The target was a bacterial glutaredoxin domain-containing protein: MASRARGTGAAGVRSVVVYSGPGCPACGQLKTYLRRHGVAFREVDISRDPHAAEKIARRSGQMAVPQTDINGRLVVGFDRATLDRLLGIQSKGVDS

The starting binder was a nanobody (VHH): QVQLVESGGGVVQPGRSLRLSCAASGFTFSSTVMGWYRQAPGKQRELVASITSDGGTTNYADSVKGRFTISRDNSKNTMYLQMNSLKPEDTAVYYCARFRVDDRGMLFFPDYWGQGTQVTVSS

This is the structural model for those sequences.
Amino acid sequence: MASRARGTGAAGVRSVVVYSGPGCPACGQLKTYLRRHGVAFREVDISRDPHAAEKIARRSGQMAVPQTDINGRLVVGFDRATLDRLLGIQSKGVDS
Amino acid sequence: QVQLVESGGGVVQPGRSLRLSCAASGFTFSSTVMGWYRQAPGKQRELVASITSDGGTTNYADSVKGRFTISRDNSKNTMYLQMNSLKPEDTAVYYCARFRVDDRGMLFFPDYWGQGTQVTVSS
């Protein structure tokens, strides 16, 4: 399990949960991105927790994964701009 | 029109085996992640097993791991579930379902279900 990321900048980020599933390329990309930036997260695989899948679908209105719950705020997909803002990840200028 | 037709259910004694089949039509089966769900009385529908489009990766619920085997034959547009060492807790209606992966690589939850096939495990 990755340790808490140094330099996240988002004071008060206490919970990051990634909802993922089998054969999900964006799930892999998201987890790799979070690990690269030292963001600790818990993973919930919808193939092993179907109740969780229904719960996040009702919350977001999206019947898809990945979704990332950051302190109760659900981010749908690999939305780097939103993830960076909520997690305090600095964007490099090459990502424009 | 998308169709998923489950078959192979029945009534069996504990410890016996059943093999379920799912015949698919109306979409490109060979490009689609597929899964088996089940719904027991009084419970929500749960994912039992899933298989990638090429069959190279499979996943199982902890409750069936080591006893159930998912497989597919893309030339026949058919998915299978071999259920060994059946227990009364496996009693449920079993459904096949498709997952869809979009251009962003996101995996969508199943939106199509068949009538299901009943599996009953009792002495």

The site consisted largely of target loops, around G21 to C24 and Q62 to P66, bordered by helical residues such as P25, A26, I46, S47 and A53. The binder met it mainly through CDR3, where G105, L107 and F109 made backbone hydrogen bonds to target A26, V65 and M63, respectively. Numbering runs sequentially along each chain, not by an antibody scheme, and all replacements were in the binder. Every structure and every effect on binding described here came from computation, not experiment.

The first design carried F109I in CDR3. With this replacement, the target was predicted to be held more weakly. The phenylalanine had lain against target I46, A53, I56, A57, M63, A64 and V65, whereas isoleucine kept only the packing and backbone bond with M63. In this setting, the smaller side chain apparently covered too little of the hydrophobic patch. The starting design remained the parent, the best so far and the basis for further replacements.

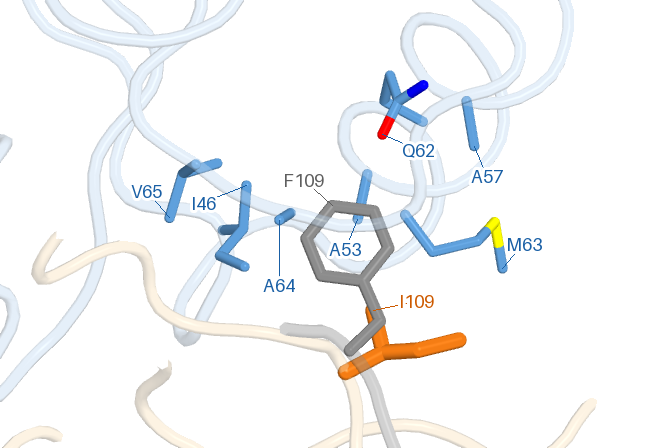
F109I is shown near target I46, A53 and M63, with the old side chain gray, the new one orange and target residues blue. Only one of the repeated predictions is pictured each time, with dashes for its possible hydrogen bonds; the text follows the consensus of the predictions, so the two can differ.

In silico, combining G105L, F108V and F109Y in CDR3 lowered affinity. In the parent, G105 had bonded to target A26, F108 had rested on target A64, and F109 had covered the hydrophobic patch. The variant could not be placed reliably on the target, so its contacts were unknown and no single replacement could be blamed.

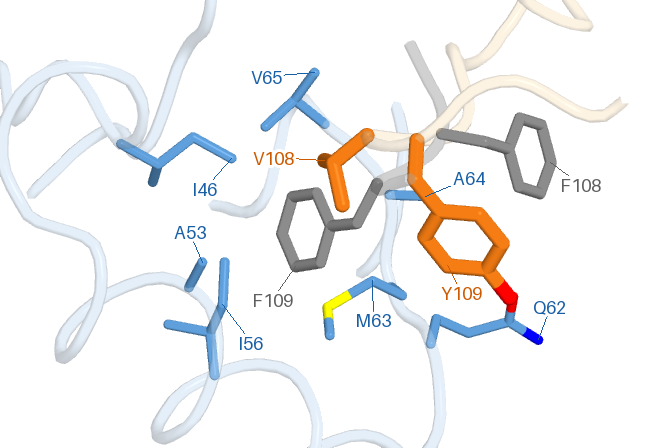
F109Y and F108V are shown with target I46, A53, M63 and A64.

The binder was next altered by N59S in CDR2 and L107A in CDR3, and its predicted grip loosened. Alanine kept the backbone bond to target V65 and the contact with C24, but lost leucine's packing against G21, P22 and V65. Binder position 59 also gave up its faint contact with target P22 and S47. The lost nonpolar packing was a plausible cause, although the two replacements were not separated.

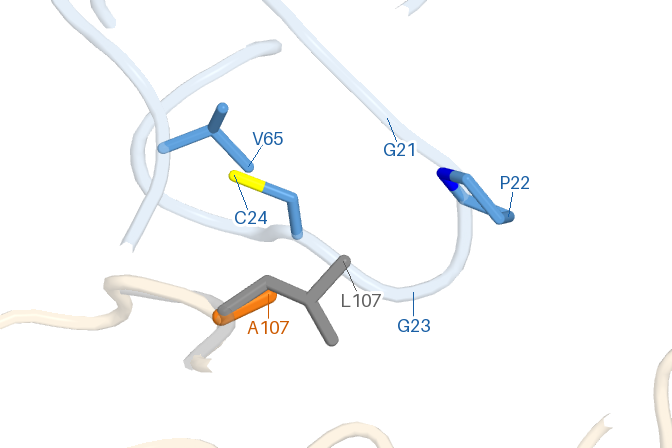
L107A is shown beside target G21 to C24 and V65.

With S50P in CDR2 and F108L and F109S in CDR3, the target was expected to be held far more weakly. No dependable model of the complex emerged. A small polar serine would be a poor match for the patch that F109 had covered, and proline might have strained the binder's backbone where S50 had grazed target P22.

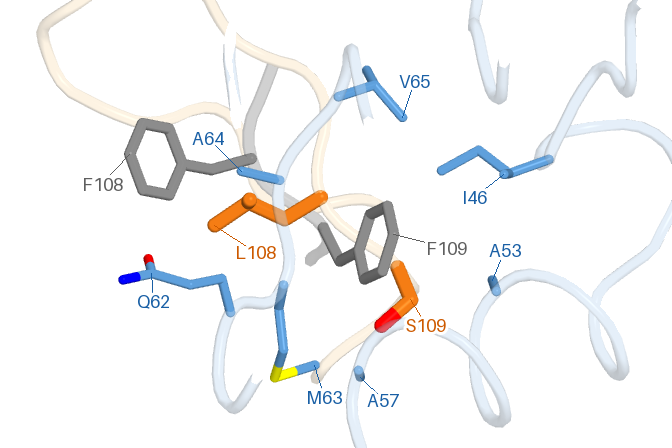
F109S and F108L are shown with target I46, A53, M63 and A64.

The CDR3 replacements R104K, G105S and F109I sharply lowered computed affinity. R104 had only brushed target A26, to which G105 was hydrogen bonded. F109I had already been unfavorable alone, and the larger loss suggested an added cost from the other two, but the binding arrangement was too uncertain to show how.

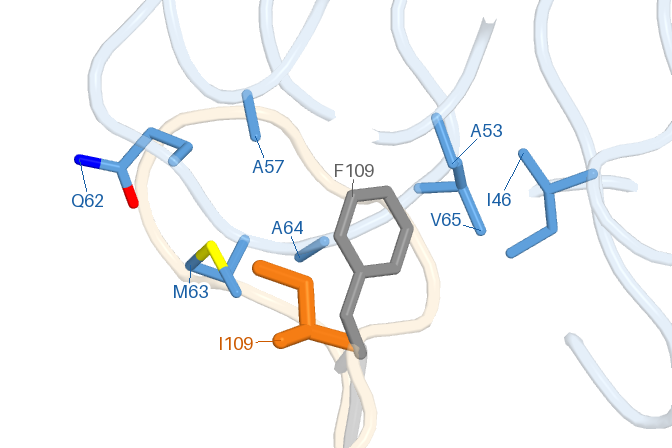
F109I is shown near target I46, A53 and M63, with the variant laid onto the earlier design's pose.

The binder was then altered by R100P in CDR3, which tightened its modelled grip. Neither arginine nor proline made a lasting contact with the target, so contacts did not explain the gain. Proline restricts the backbone and may have steadied the loop in a useful shape. This design became the parent.

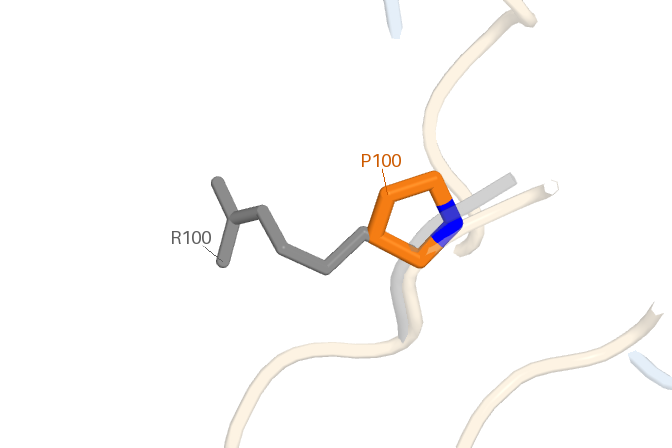
R100P is shown with no target residue close enough to be drawn.

When F99W, F109I and P110G were introduced together in CDR3, the target was predicted to be held more tightly. The larger tryptophan kept the contact with target P22 and also reached I46 and S47. I109 covered less than phenylalanine had, but retained target I46, A53 and M63, while position 110 made no steady contact before or after.

Elsewhere, binder L47 gained packing and a backbone bond with target P50, binder N59 bonded to target S47, and binder M106 lost target V65 and P66. The combination seemed to strengthen the framework side of the interface, perhaps explaining why F109I was now tolerated. All three replacements were carried forward.

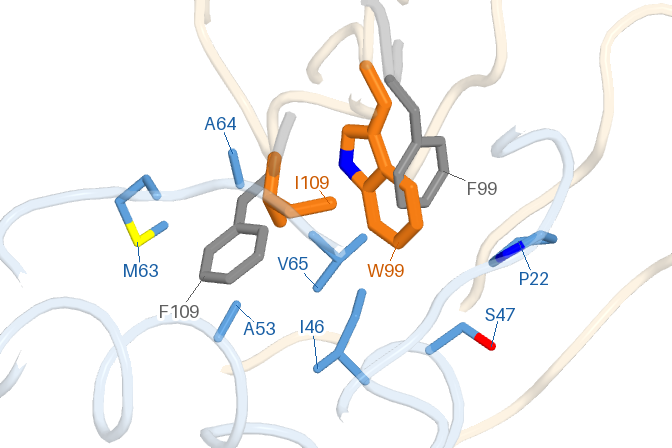
F109I and F99W are shown with target P22, I46, S47, A53 and M63.

In silico, V33S in CDR1 with V101I in CDR3 left affinity about the same. Isoleucine lay against target P25 as valine had, and serine gave up only glancing contacts with target P22 and G23. Binder M106 regained target V65, while binder W99 and L107 lost target P22, changes that may have offset one another. The parent was kept.

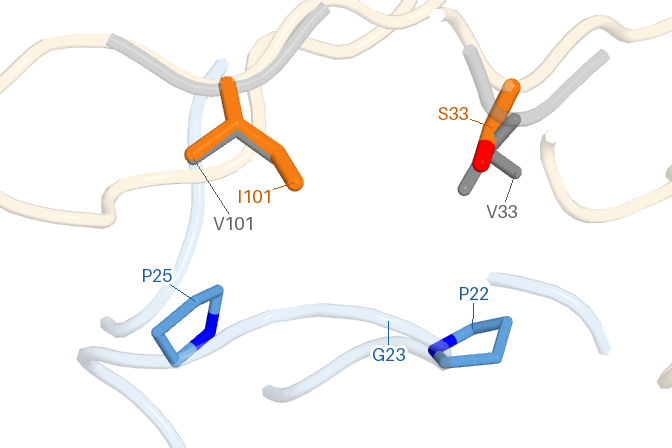
V101I and V33S are shown near target P22, G23 and P25.

The next design paired V33S with N59S, and the predicted grip tightened. N59 had packed and hydrogen bonded with both target S47 and R48, while the shorter serine engaged S47 alone. S33 made no steady contact, and target P22 gained binder T57 as a partner while losing W99 and L107. Smaller side chains may have let CDR2 settle better, though neither replacement was tested alone. This design became the parent.

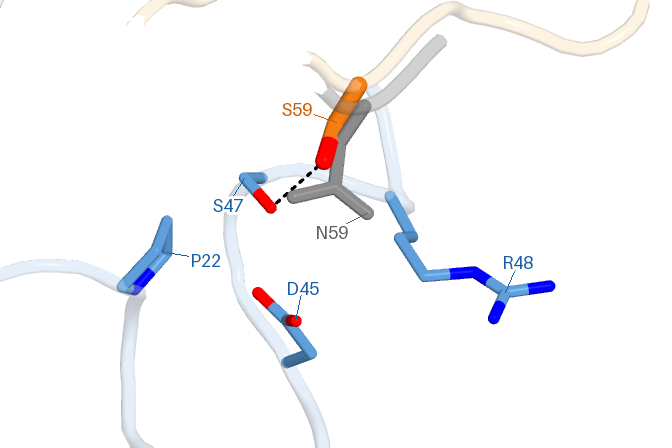
N59S is shown with target P22, D45, S47 and R48.

With F108Y in CDR3, the target was expected to be held about equally tightly. Both rings rested on target A64, and the added hydroxyl apparently found no useful partner. The replacement was not carried forward.

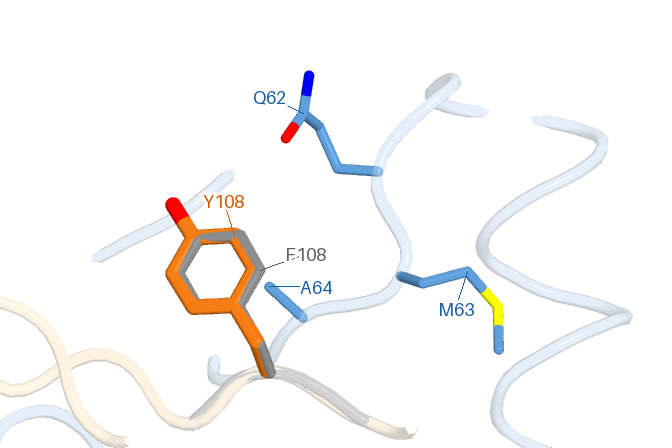
F108Y is shown beside target Q62, M63 and A64.

W99T in CDR3 greatly lowered computed affinity. Tryptophan had spanned target I46 and S47, whereas threonine made no stable contact. The binder shifted, and its L47 lost target S47 and P50, including the backbone bond. New contacts from binder V2 and M106 to target M63 through V65 did not compensate. A large ring at position 99 therefore seemed to support the orientation of the whole binder.

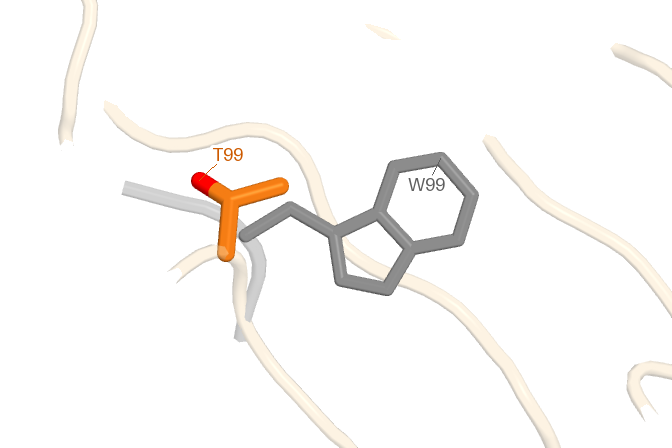
W99T is shown with the old binder laid onto the new pose and no target residue near enough to be drawn.

The binder was altered by L107I in CDR3, and its modelled grip loosened greatly. Isoleucine kept target C24 and V65, including the backbone bond, but lost G21. In CDR2, T52 and T57 lost target P22, which binder W99 now touched, and S59 lost its bond to target S47. The two side chains are the same size, so branching closer to the backbone probably spoiled the fit.

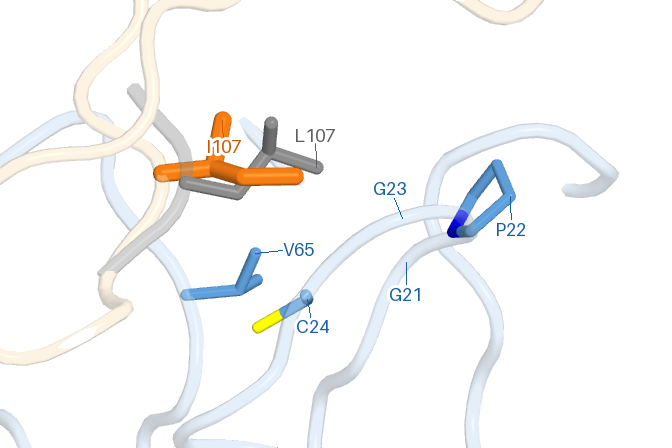
L107I is shown with target G21 to C24 and V65.

With L107G and I109L in CDR3, the target was predicted to be held far more weakly. Both parent residues had combined nonpolar packing with backbone bonds, to target V65 and M63 respectively. The variant gave no trustworthy complex. Removing the leucine side chain was a likely cost, but the share due to I109L was unknown.

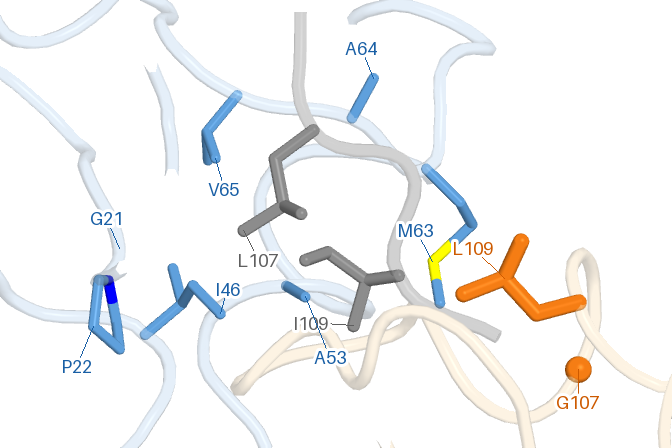
L107G and I109L are shown near target G21, I46, M63 and V65, with the variant laid onto the earlier design's pose.

In silico, G105R, M106T and F108M in CDR3 lowered affinity steeply. The original residues had met target A26, G77 and A64, respectively, and the new contacts could not be established. Arginine may have crowded the close backbone approach that glycine allowed, although either accompanying replacement could also have contributed.

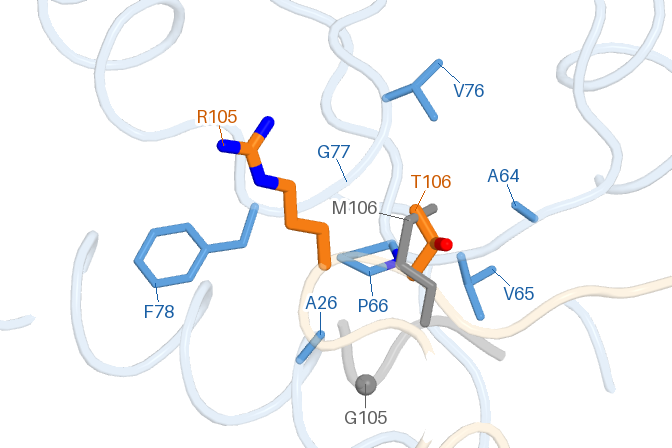
M106T and G105R are shown with target A26, V65, P66 and G77.

Another design altered the binder by L107F alone, and the predicted grip became much looser. Leucine had fitted among target G21, C24 and V65, but with phenylalanine no convincing bound arrangement was found. The rigid ring was presumably too bulky for this space, despite being hydrophobic.

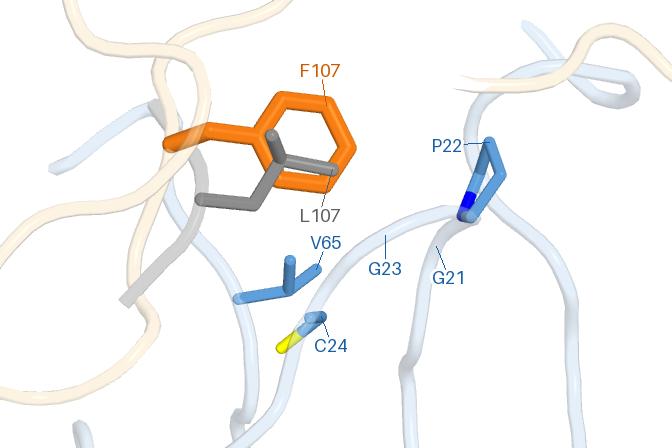
L107F is shown beside target G21 to C24 and V65.

With G105I and L107I, the target was expected to be held much more weakly. The model was too uncertain to say whether the backbone bonds to target A26 and V65 survived. L107I had caused a large loss by itself, so this design revealed little about G105I.

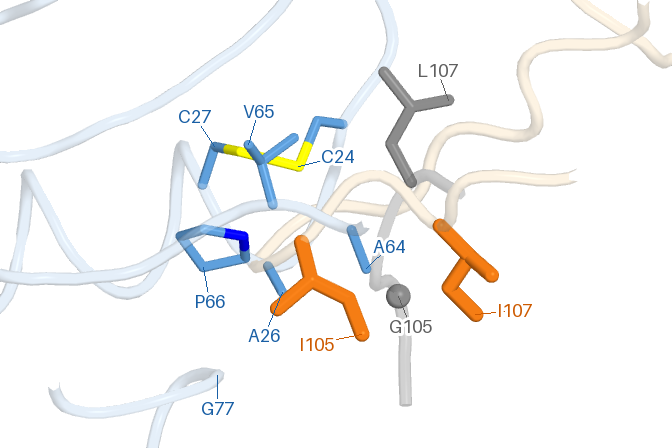
L107I and G105I are shown near target C24, A26 and V65, with the variant laid onto the earlier design's pose.

V101I and I109F in CDR3 together lowered computed affinity greatly. I101 kept target P25, and the restored phenylalanine added target A64 to the contacts isoleucine had made. Binder W99, M106 and L107 gained packing too, but binder L47 lost its backbone bond to target P50. The ring that suited the starting design may have interfered with this later arrangement, though V101I could not be excluded as a cause. More contacts did not guarantee a better design.

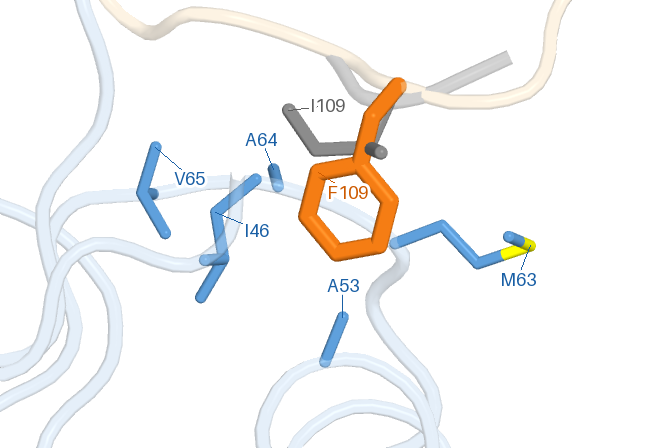
I109F is shown with target I46, A53, M63, A64 and V65.

The best design overall carried V33S, N59S, F99W, R100P, F109I and P110G. Its interface was modelled with confidence, and it was predicted to bind far better than the starting nanobody.

Its sequence was: QVQLVESGGGVVQPGRSLRLSCAASGFTFSSTSMGWYRQAPGKQRELVASITSDGGTTSYADSVKGRFTISRDNSKNTMYLQMNSLKPEDTAVYYCARWPVDDRGMLFIGDYWGQGTQVTVSS

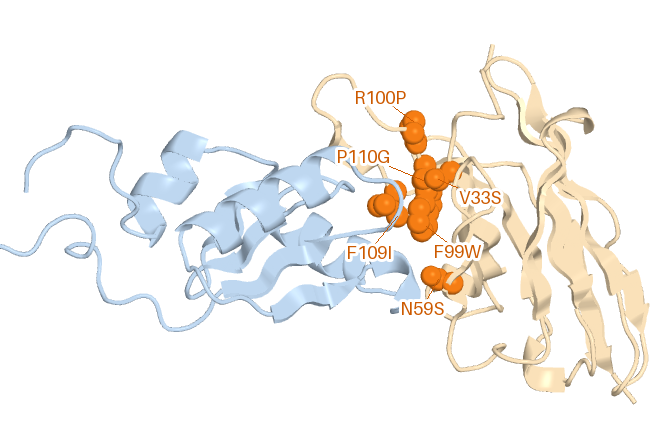
The whole final complex is shown with the target pale blue, the binder pale orange and the side chains that differ from the start as orange spheres.

For this target, the predictions favored a CDR3 that made backbone bonds from positions 105, 107 and 109 to target A26, V65 and M63. They favored leucine at 107, fitted against target G21, C24 and V65, and a large aromatic at 99, where tryptophan reached target I46 and S47. Position 109 called for a hydrophobic side chain matched to its surroundings: phenylalanine at the start, but isoleucine in the best design, alongside W99 and G110. Position 108 accepted phenylalanine or tyrosine, and proline at 100 helped without steady contact.

Outside CDR3, the favored arrangement joined binder L47 to target P50 by a backbone bond, set binder T52 and T57 against target P22, and placed a small hydrogen-bonding side chain at 59 beside target S47. The predictions argued against a small residue at 99, against shrinking, enlarging or rebranching L107, and against changes that broke the bond made by L47. Every design that replaced G105 or put a polar group at 109 also fared worse, although those replacements were only tested in combination with others.